# Mutating a helical minibinder against ribosomal protein uL22

Target, bacterial large ribosomal subunit protein uL22: MEAYAIHKNALIKPRLARMTMDLIRGKDVETARGILENTNTKASRLILKVLNSAVANAVNNNGANESELRISECYINPGPVYKRIKFASRGNVDRHDKRSSHITVKVTDDAKGVK

Starting binder, 70 residues: DFEEFIELAEEFLKLIKDRDYTEKDLNVINKFFYIYDRYEYGEISIDDPEVQKEVEEIEEEMEEIMEELQ

Predicted structure:
Amino acid sequence: MEAYAIHKNALIKPRLARMTMDLIRGKDVETARGILENTNTKASRLILKVLNSAVANAVNNNGANESELRISECYINPGPVYKRIKFASRGNVDRHDKRSSHITVKVTDDAKGVK
Amino acid sequence: DFEEFIELAEEFLKLIKDRDYTEKDLNVINKFFYIYDRYEYGEISIDDPEVQKEVEEIEEEMEEIMEELQ
Repeated sequence: MEAYAIHKNALIKPRLARMTMDLIRGKDVETARGILENTNTKASRLILKVLNSAVANAVNNNGANESELRISECYINPGPVYKRIKFASRGNVDRHDKRSSHITVKVTDDAKGVK
Repeated sequence: DFEEFIELAEEFLKLIKDRDYTEKDLNVINKFFYIYDRYEYGEISIDDPEVQKEVEEIEEEMEEIMEELQ
């Protein structure tokens, strides 16, 4: 069984967020939470919220045992880029592109839970 | 150079990604992410001597762990 959660349009930069995802990819939920809780970045806080939502979906909707869940898939996709031009005083033009990210976390109990 | 610092950390993470992380791994990773996050949001300057000292310490710890893996 597999459950997931998505957070769209997060105002976080993809590079650090992808490094954070690489730390937790394939880990069990307990291990991933520990890593995210100790990292203390904006990306890790958002990813932790998405992981907790995916776990809640697995438990509430599918009756999964949280202790048997692991991350089956997690990734960052680029979201919309907000292209803004601000006019500074006296005719100067500032360009401020704001990057966003879509955060996806999927959890499963179907592998490696049997030993 | 701060970009070189980030590139070292990316290489470090690739080397350890398939193992169970040790306490040394997690400690240096957390130090790196703390610095990088604050740098990205403009909360620290790379010209600050305290920041430079911590970056050097993090680089040394990562290099030590990478040598142990080889």

The site is largely helical: target L16, M19, L23 and I35 offer nonpolar surface, bordered by target K13, R15, K27 and K42. The binder meets it with its first two helices and their connecting loop. Binder F33 lies in the middle, while E3 and E10 form salt bridges to target R15.

All complexes here are predicted structures, and every effect on binding is computed from them, not measured. Each mutant is compared with the parent sequence, the best design up to that point. Residues belong to the binder unless marked as the target's.

## 1. Positions 13, 33, 40 and 41

L13->I, F33->P, E40->A and Y41->W are predicted to be strongly deleterious. The mutant has no reliable docked structure. In the parent sequence, F33 rests against target L16, M19, T20, L23 and T39. Proline removes that ring and tends to break helices, making it the likeliest cause, though it is not tested alone.

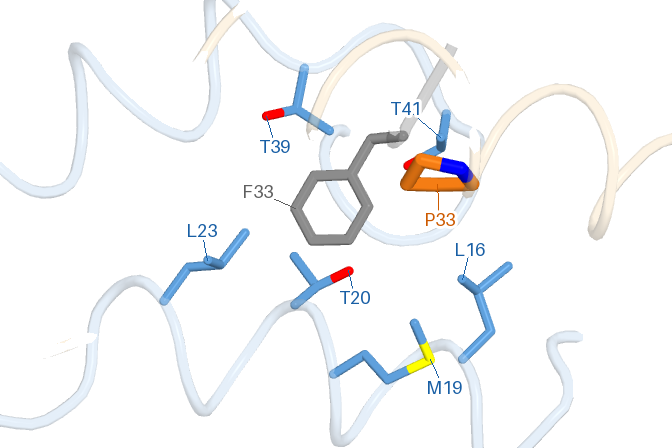
F33->P beside target L16, M19, T20, L23, T39 and T41, with the old side chain gray, the new one orange and target residues blue. Only one of the repeated predictions is pictured each time, with dashes for its possible hydrogen bonds; the description keeps to bonds found in a majority of the models.

## 2. Positions 3, 21, 36 and 40

With E3->K, Y21->R, Y36->Q and E40->Q, the mutant is expected to be a much weaker binder. No dependable pose emerges. E3 normally pairs with target R15, and Y21 lies against target L23, K27 and I35, so both new positive charges may meet repulsion. Y36 also gives up the ring that covers target L16.

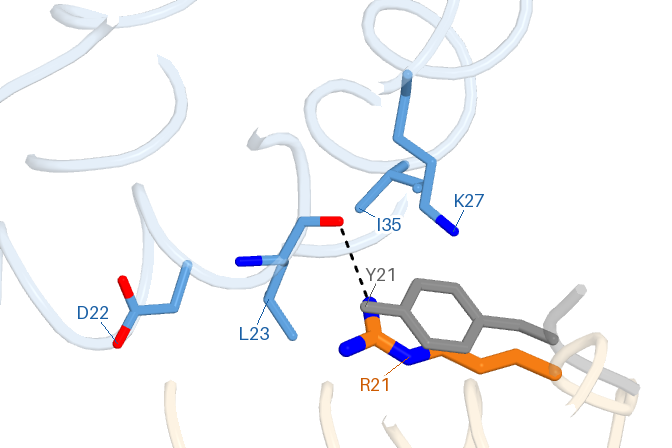
Y21->R with target D22, L23, K27 and I35.

## 3. Positions 7, 26 and 34

E7->Q, L26->I and Y34->F are predicted to be neutral. Position 7 grazes target R15 either way, position 26 loses a marginal contact with target I35, and position 34 makes no lasting contact. Conservative changes at the periphery seem tolerated, and the parent sequence stays.

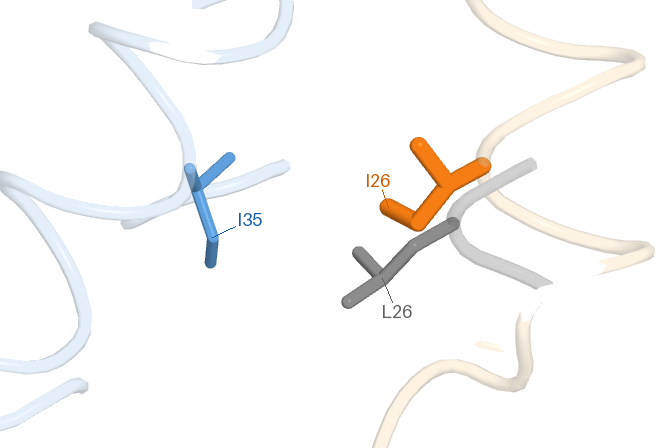
L26->I near target I35.

## 4. Positions 10 and 29

Predicted binding is essentially unchanged by E10->Q and I29->L, and neither is kept. Q10 replaces the salt bridge to target R15 with a hydrogen bond and still lies against target M19. L29 meets target L23 as isoleucine does. Both probably preserve enough of the original chemistry.

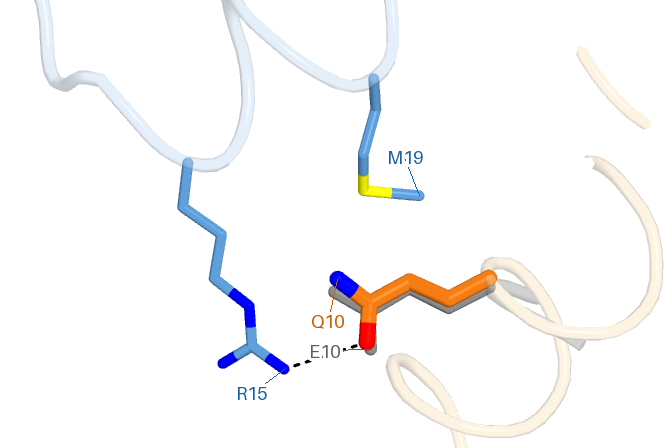
E10->Q with target R15 and M19.

## 5. Positions 30 and 36

N30->Y and Y36->D are expected to hurt badly. The mutant cannot be placed on the target with confidence. Aspartate is a poor substitute for a ring against target L16, while a tyrosine at 30 may crowd target N38 and T39, which asparagine only brushes.

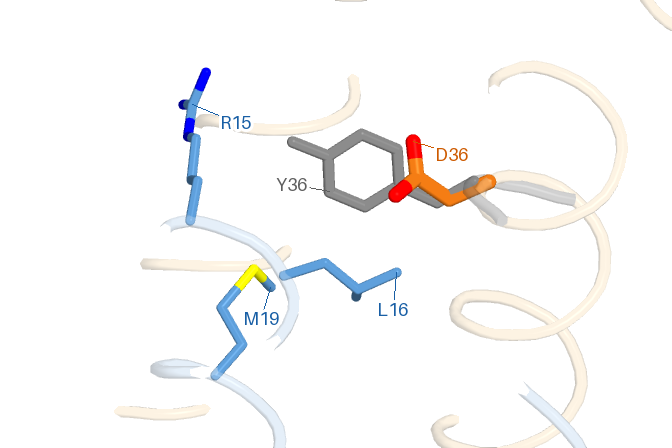
Y36->D, with the mutant laid onto the parent's pose, near target R15, L16 and M19.

## 6. Positions 13 and 40

L13->V and E40->L are predicted to strengthen binding greatly. V13 keeps contact with target L23 but leaves target M19. L40 meets target K13 and L16, as glutamate does, and leucine plausibly suits L16 and the aliphatic stem of K13 better. The backbone of K17 also gains a hydrogen bond to target K27. The mutations' shares cannot be separated, and this mutant becomes the parent sequence.

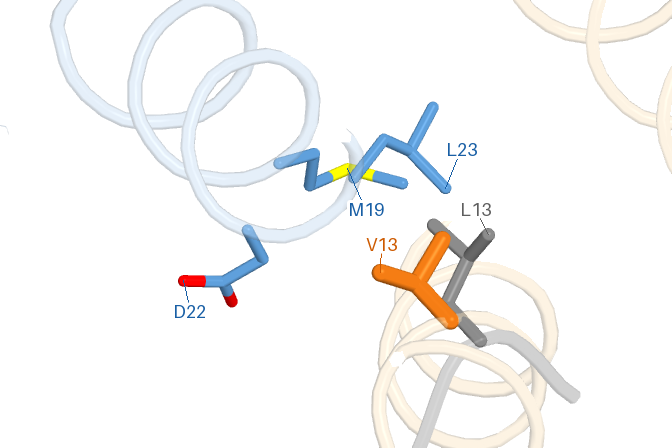
L13->V with target M19, D22 and L23.

## 7. Positions 3, 17 and 36

E3->A, K17->R and Y36->E are predicted to weaken binding sharply. A3 loses the salt bridge to target R15. R17 gains one with target D22 but approaches the like charge of target R25. E36 still touches target L16, now putting a carboxylate by a nonpolar side chain, and F33 loses its contact with that leucine. These costs apparently outweigh the new ion pair.

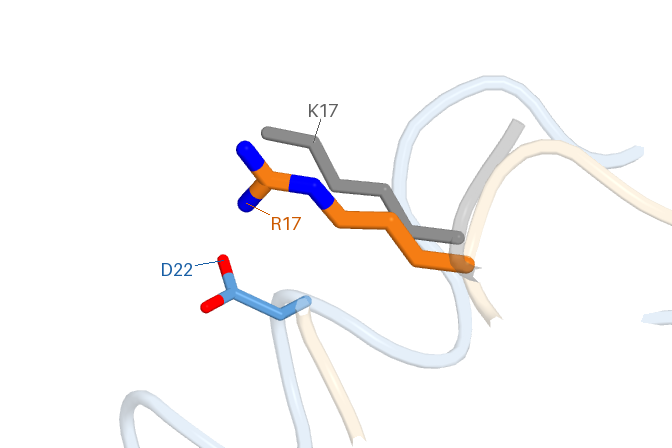
K17->R beside target D22.

## 8. Positions 33, 36 and 37

A much weaker binder is expected from F33->Y, Y36->L and D37->E. No trustworthy complex is obtained. The added hydroxyl at 33 may fit poorly among target L16, M19 and L23, and leucine at 36 may cover target L16 less well. The effect of lengthening D37, which touches target T41, cannot be read here.

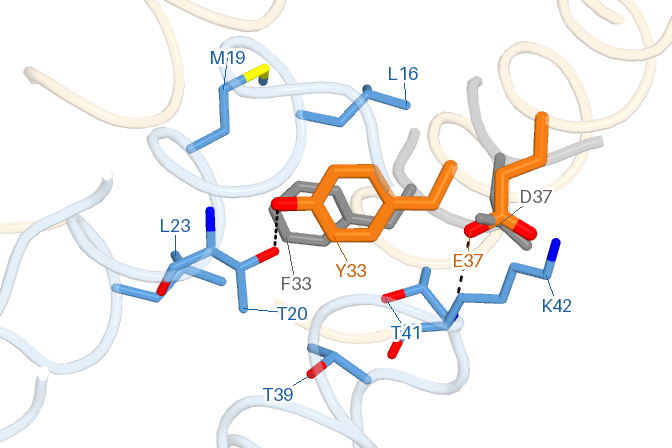
F33->Y and D37->E with target L16, M19, T20, L23, T39, T41 and K42.

## 9. Positions 6, 7 and 19

The combination of I6->D, E7->Q and R19->Y is predicted to be highly deleterious. Its placement on the target is uncertain. Q7 is tolerated in mutant 3 and R19 only skims target K27, so suspicion falls on D6. Isoleucine there rests against target R15, and an opposite charge may not replace that nonpolar support.

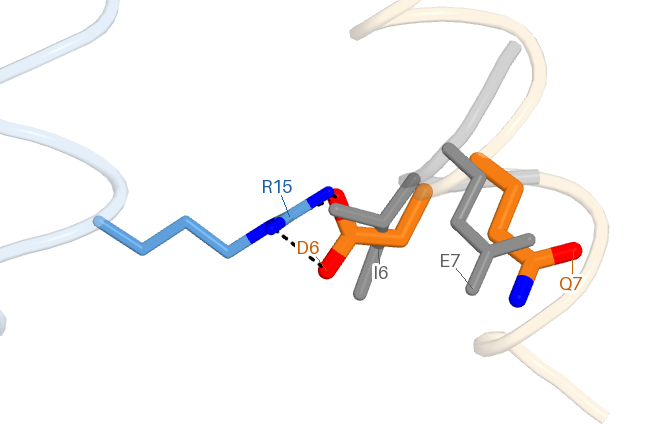
I6->D and E7->Q around target R15.

## 10. Positions 6, 10, 33 and 36

I6->L, E10->P, F33->W and Y36->H are expected to hurt severely. The prediction settles on no credible pose. Proline removes a salt bridge to target R15 and probably distorts the first helix. Tryptophan may be too large for F33's place, and histidine offers target L16 a smaller, more polar ring.

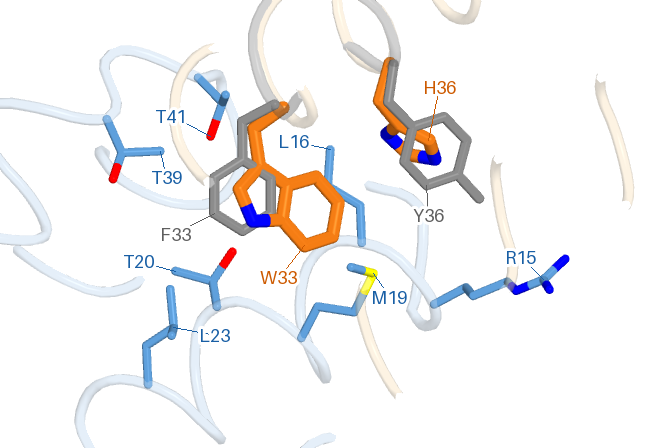
F33->W and Y36->H, with the mutant laid onto the parent's pose, among target R15, L16, M19, T20, L23, T39 and T41.

## 11. Positions 3, 9, 16 and 26

Binding is predicted to weaken greatly with E3->N, A9->I, I16->Q and L26->M. There is no convincing docked structure. N3 cannot form E3's salt bridge to target R15. The other positions hardly reach the target, so their contacts explain little, although they might affect the binder's own fold.

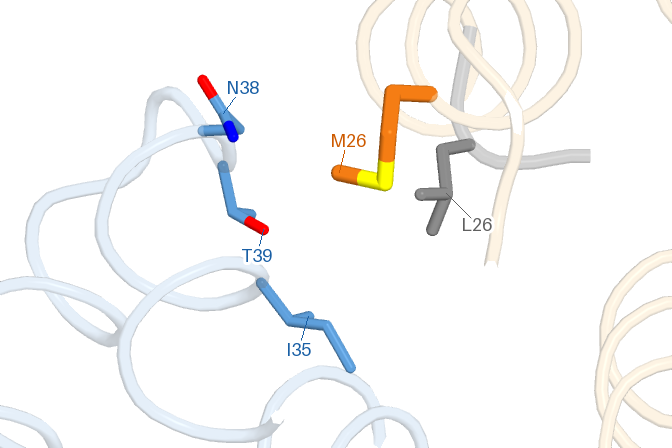
L26->M near target I35, N38 and T39.

## 12. Positions 19, 30 and 41

R19->M, N30->P and Y41->W are predicted to be deleterious. W41 extends beyond target K42 to target L11 and K13, while position 19 stays marginal. However, P30 loses asparagine's hydrogen bond to target T39, and Y21 loses its bond to the backbone of target L23. A proline within the second helix may cost more than the larger ring adds.

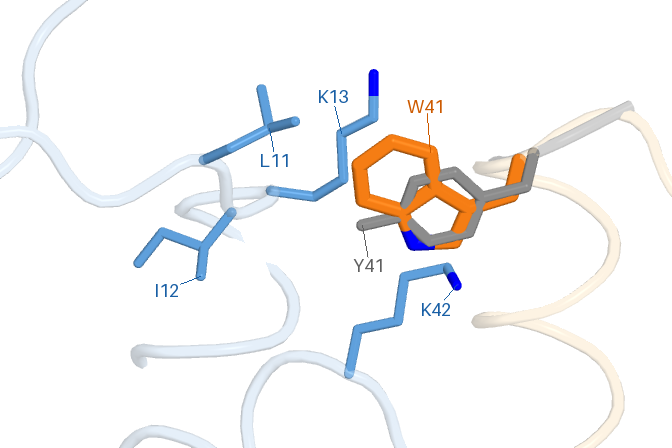
Y41->W with target L11, I12, K13 and K42.

## 13. Positions 13, 21, 37 and 40

Together, V13->I, Y21->I, D37->E and L40->E are predicted to be neutral. I21 gives up tyrosine's hydrogen bonds and its contact with target I35, and E40 no longer reaches target L16. Meanwhile I13 adds target M19, and E37 adds target L16 and a hydrogen bond to the backbone of target K42. Gains and losses may cancel, and the parent sequence is retained.

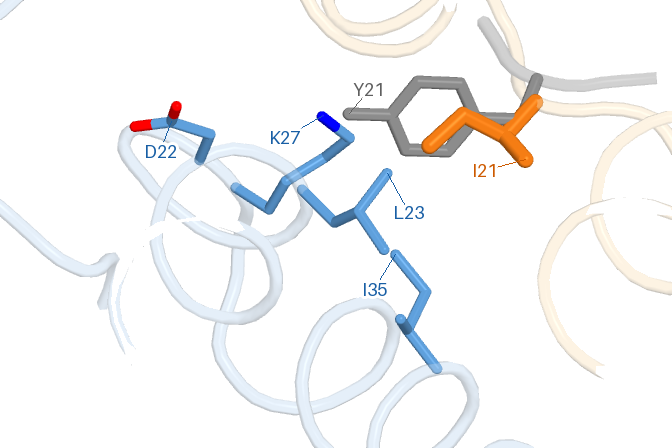
Y21->I with target D22, L23, K27 and I35.

## 14. Positions 3, 9, 13 and 40

The mutant carrying E3->W, A9->Y, V13->M and L40->Y is expected to be a far weaker binder. Y40 hydrogen-bonds to target R99 but leaves target L16, while M13 still meets target L23. E3's salt bridge disappears, along with the hold of I6 and E10 on target R15 and M19. The added bulk seems to displace the first helix.

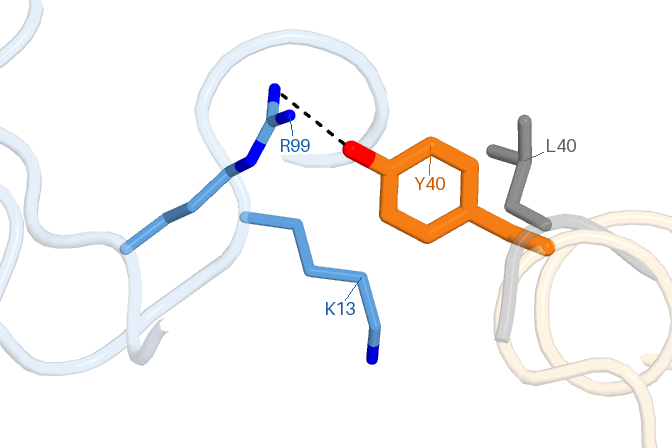
L40->Y with target K13 and R99, the parent binder laid onto the new pose.

## 15. Positions 6, 34 and 37

I6->V, Y34->T and D37->E are expected to help. V6 stays against target R15, and position 34 still has no stable partner. As in mutant 13, the longer E37 keeps target T41 while reaching target L16 and hydrogen-bonding to the backbone of target K42. That is the most visible gain, though it is not isolated. Y41 shifts from target K42 to K13. All three mutations enter the parent sequence.

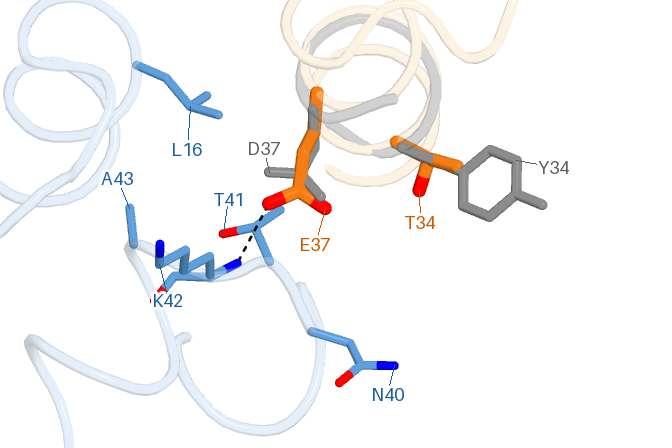
D37->E and Y34->T with target L16, N40, T41, K42 and A43.

## 16. Positions 17, 20, 27 and 56

K17->A, D20->P, N27->S and E56->A are predicted to be beneficial, and all are carried forward. Position 17 loses its backbone hydrogen bond to target K27, V13 gains contact with target D22, and the other mutated positions make no persistent contact. The contacts do not explain the improvement, though proline may stiffen the loop.

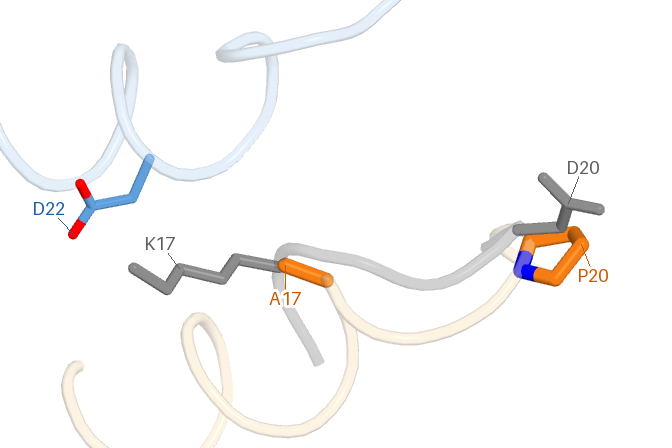
K17->A and D20->P, with target D22.

## 17. Positions 10, 13, 32 and 33

E10->L, V13->A, F32->S and F33->M are predicted to weaken binding considerably. L10 forfeits the salt bridge to target R15, although E7 forms one instead. S32 abandons target M19, A13 only grazes target L23, and M33 keeps most of phenylalanine's neighbours but not L23. Thinner coverage of this hydrophobic patch is a plausible cause.

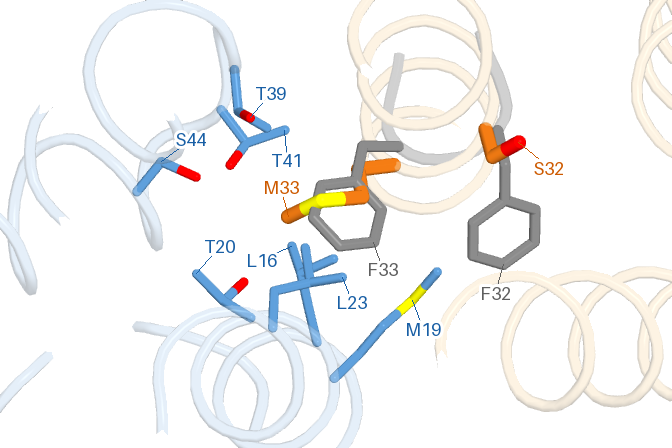
F33->M and F32->S with target L16, M19, T20, L23, T39, T41 and S44.

## 18. Positions 3, 7, 9 and 13

E3->L, E7->M, A9->R and V13->I are expected to hurt substantially. L3 drops the salt bridge to target R15, V6 loses that residue too, and M7 remains marginal. R9 finds no partner. I13 trades target D22 for M19, and since mutant 13 accommodates isoleucine here, the loosened hold on target R15 is the likelier explanation.

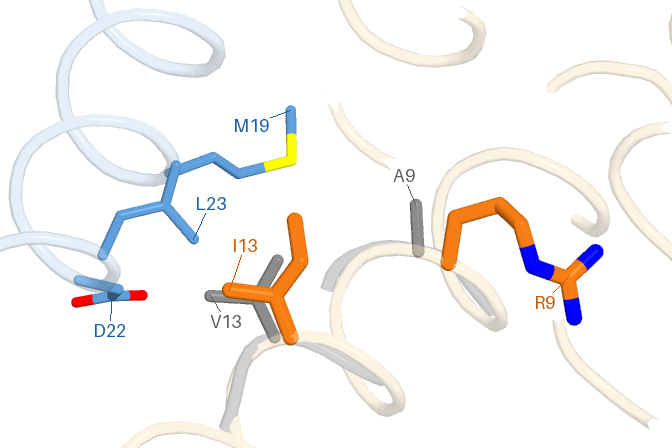
V13->I and A9->R with target M19, D22 and L23.

## What uL22 wants from a binder

The best design overall is mutant 16: DFEEFVELAEEFVKLIADRPYTEKDLSVINKFFTIYERYLYGEISIDDPEVQKEVAEIEEEMEEIMEELQ

It combines I6->V, L13->V, K17->A, D20->P, N27->S, Y34->T, D37->E, E40->L and E56->A, and is expected to be a much stronger binder than the starting design, with a confidently modelled interface.

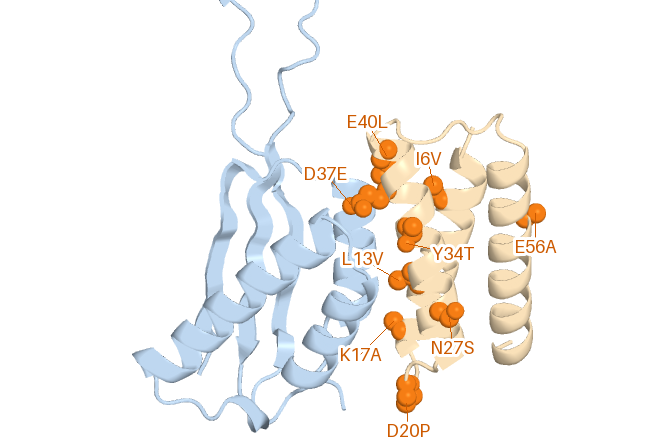
The whole final complex, target pale blue and binder pale orange, with side chains that differ from the start as orange spheres.

The predictions favor hydrophobic coverage of target L16, M19 and L23. F33 sits at the centre, flanked by aromatic F32 and Y36 and aliphatic V13, I29 and L40. Around target R15, they favor glutamate at 3, an aliphatic side chain at 6, and glutamate or glutamine at 10. At the edges, E37 reaches the backbone of target K42, Y41 meets target K13, and Y21 bonds to the backbone of target L23, although isoleucine at 21 is tolerated in one combination.

Every mutant that replaces E3, F33 or Y36 is predicted to bind far more weakly, though each carries other mutations too. With the same caveat, the predictions argue against proline within the contacting helices, bulky residues at 9, aspartate at 6 and new positive charges near the target's basic rim.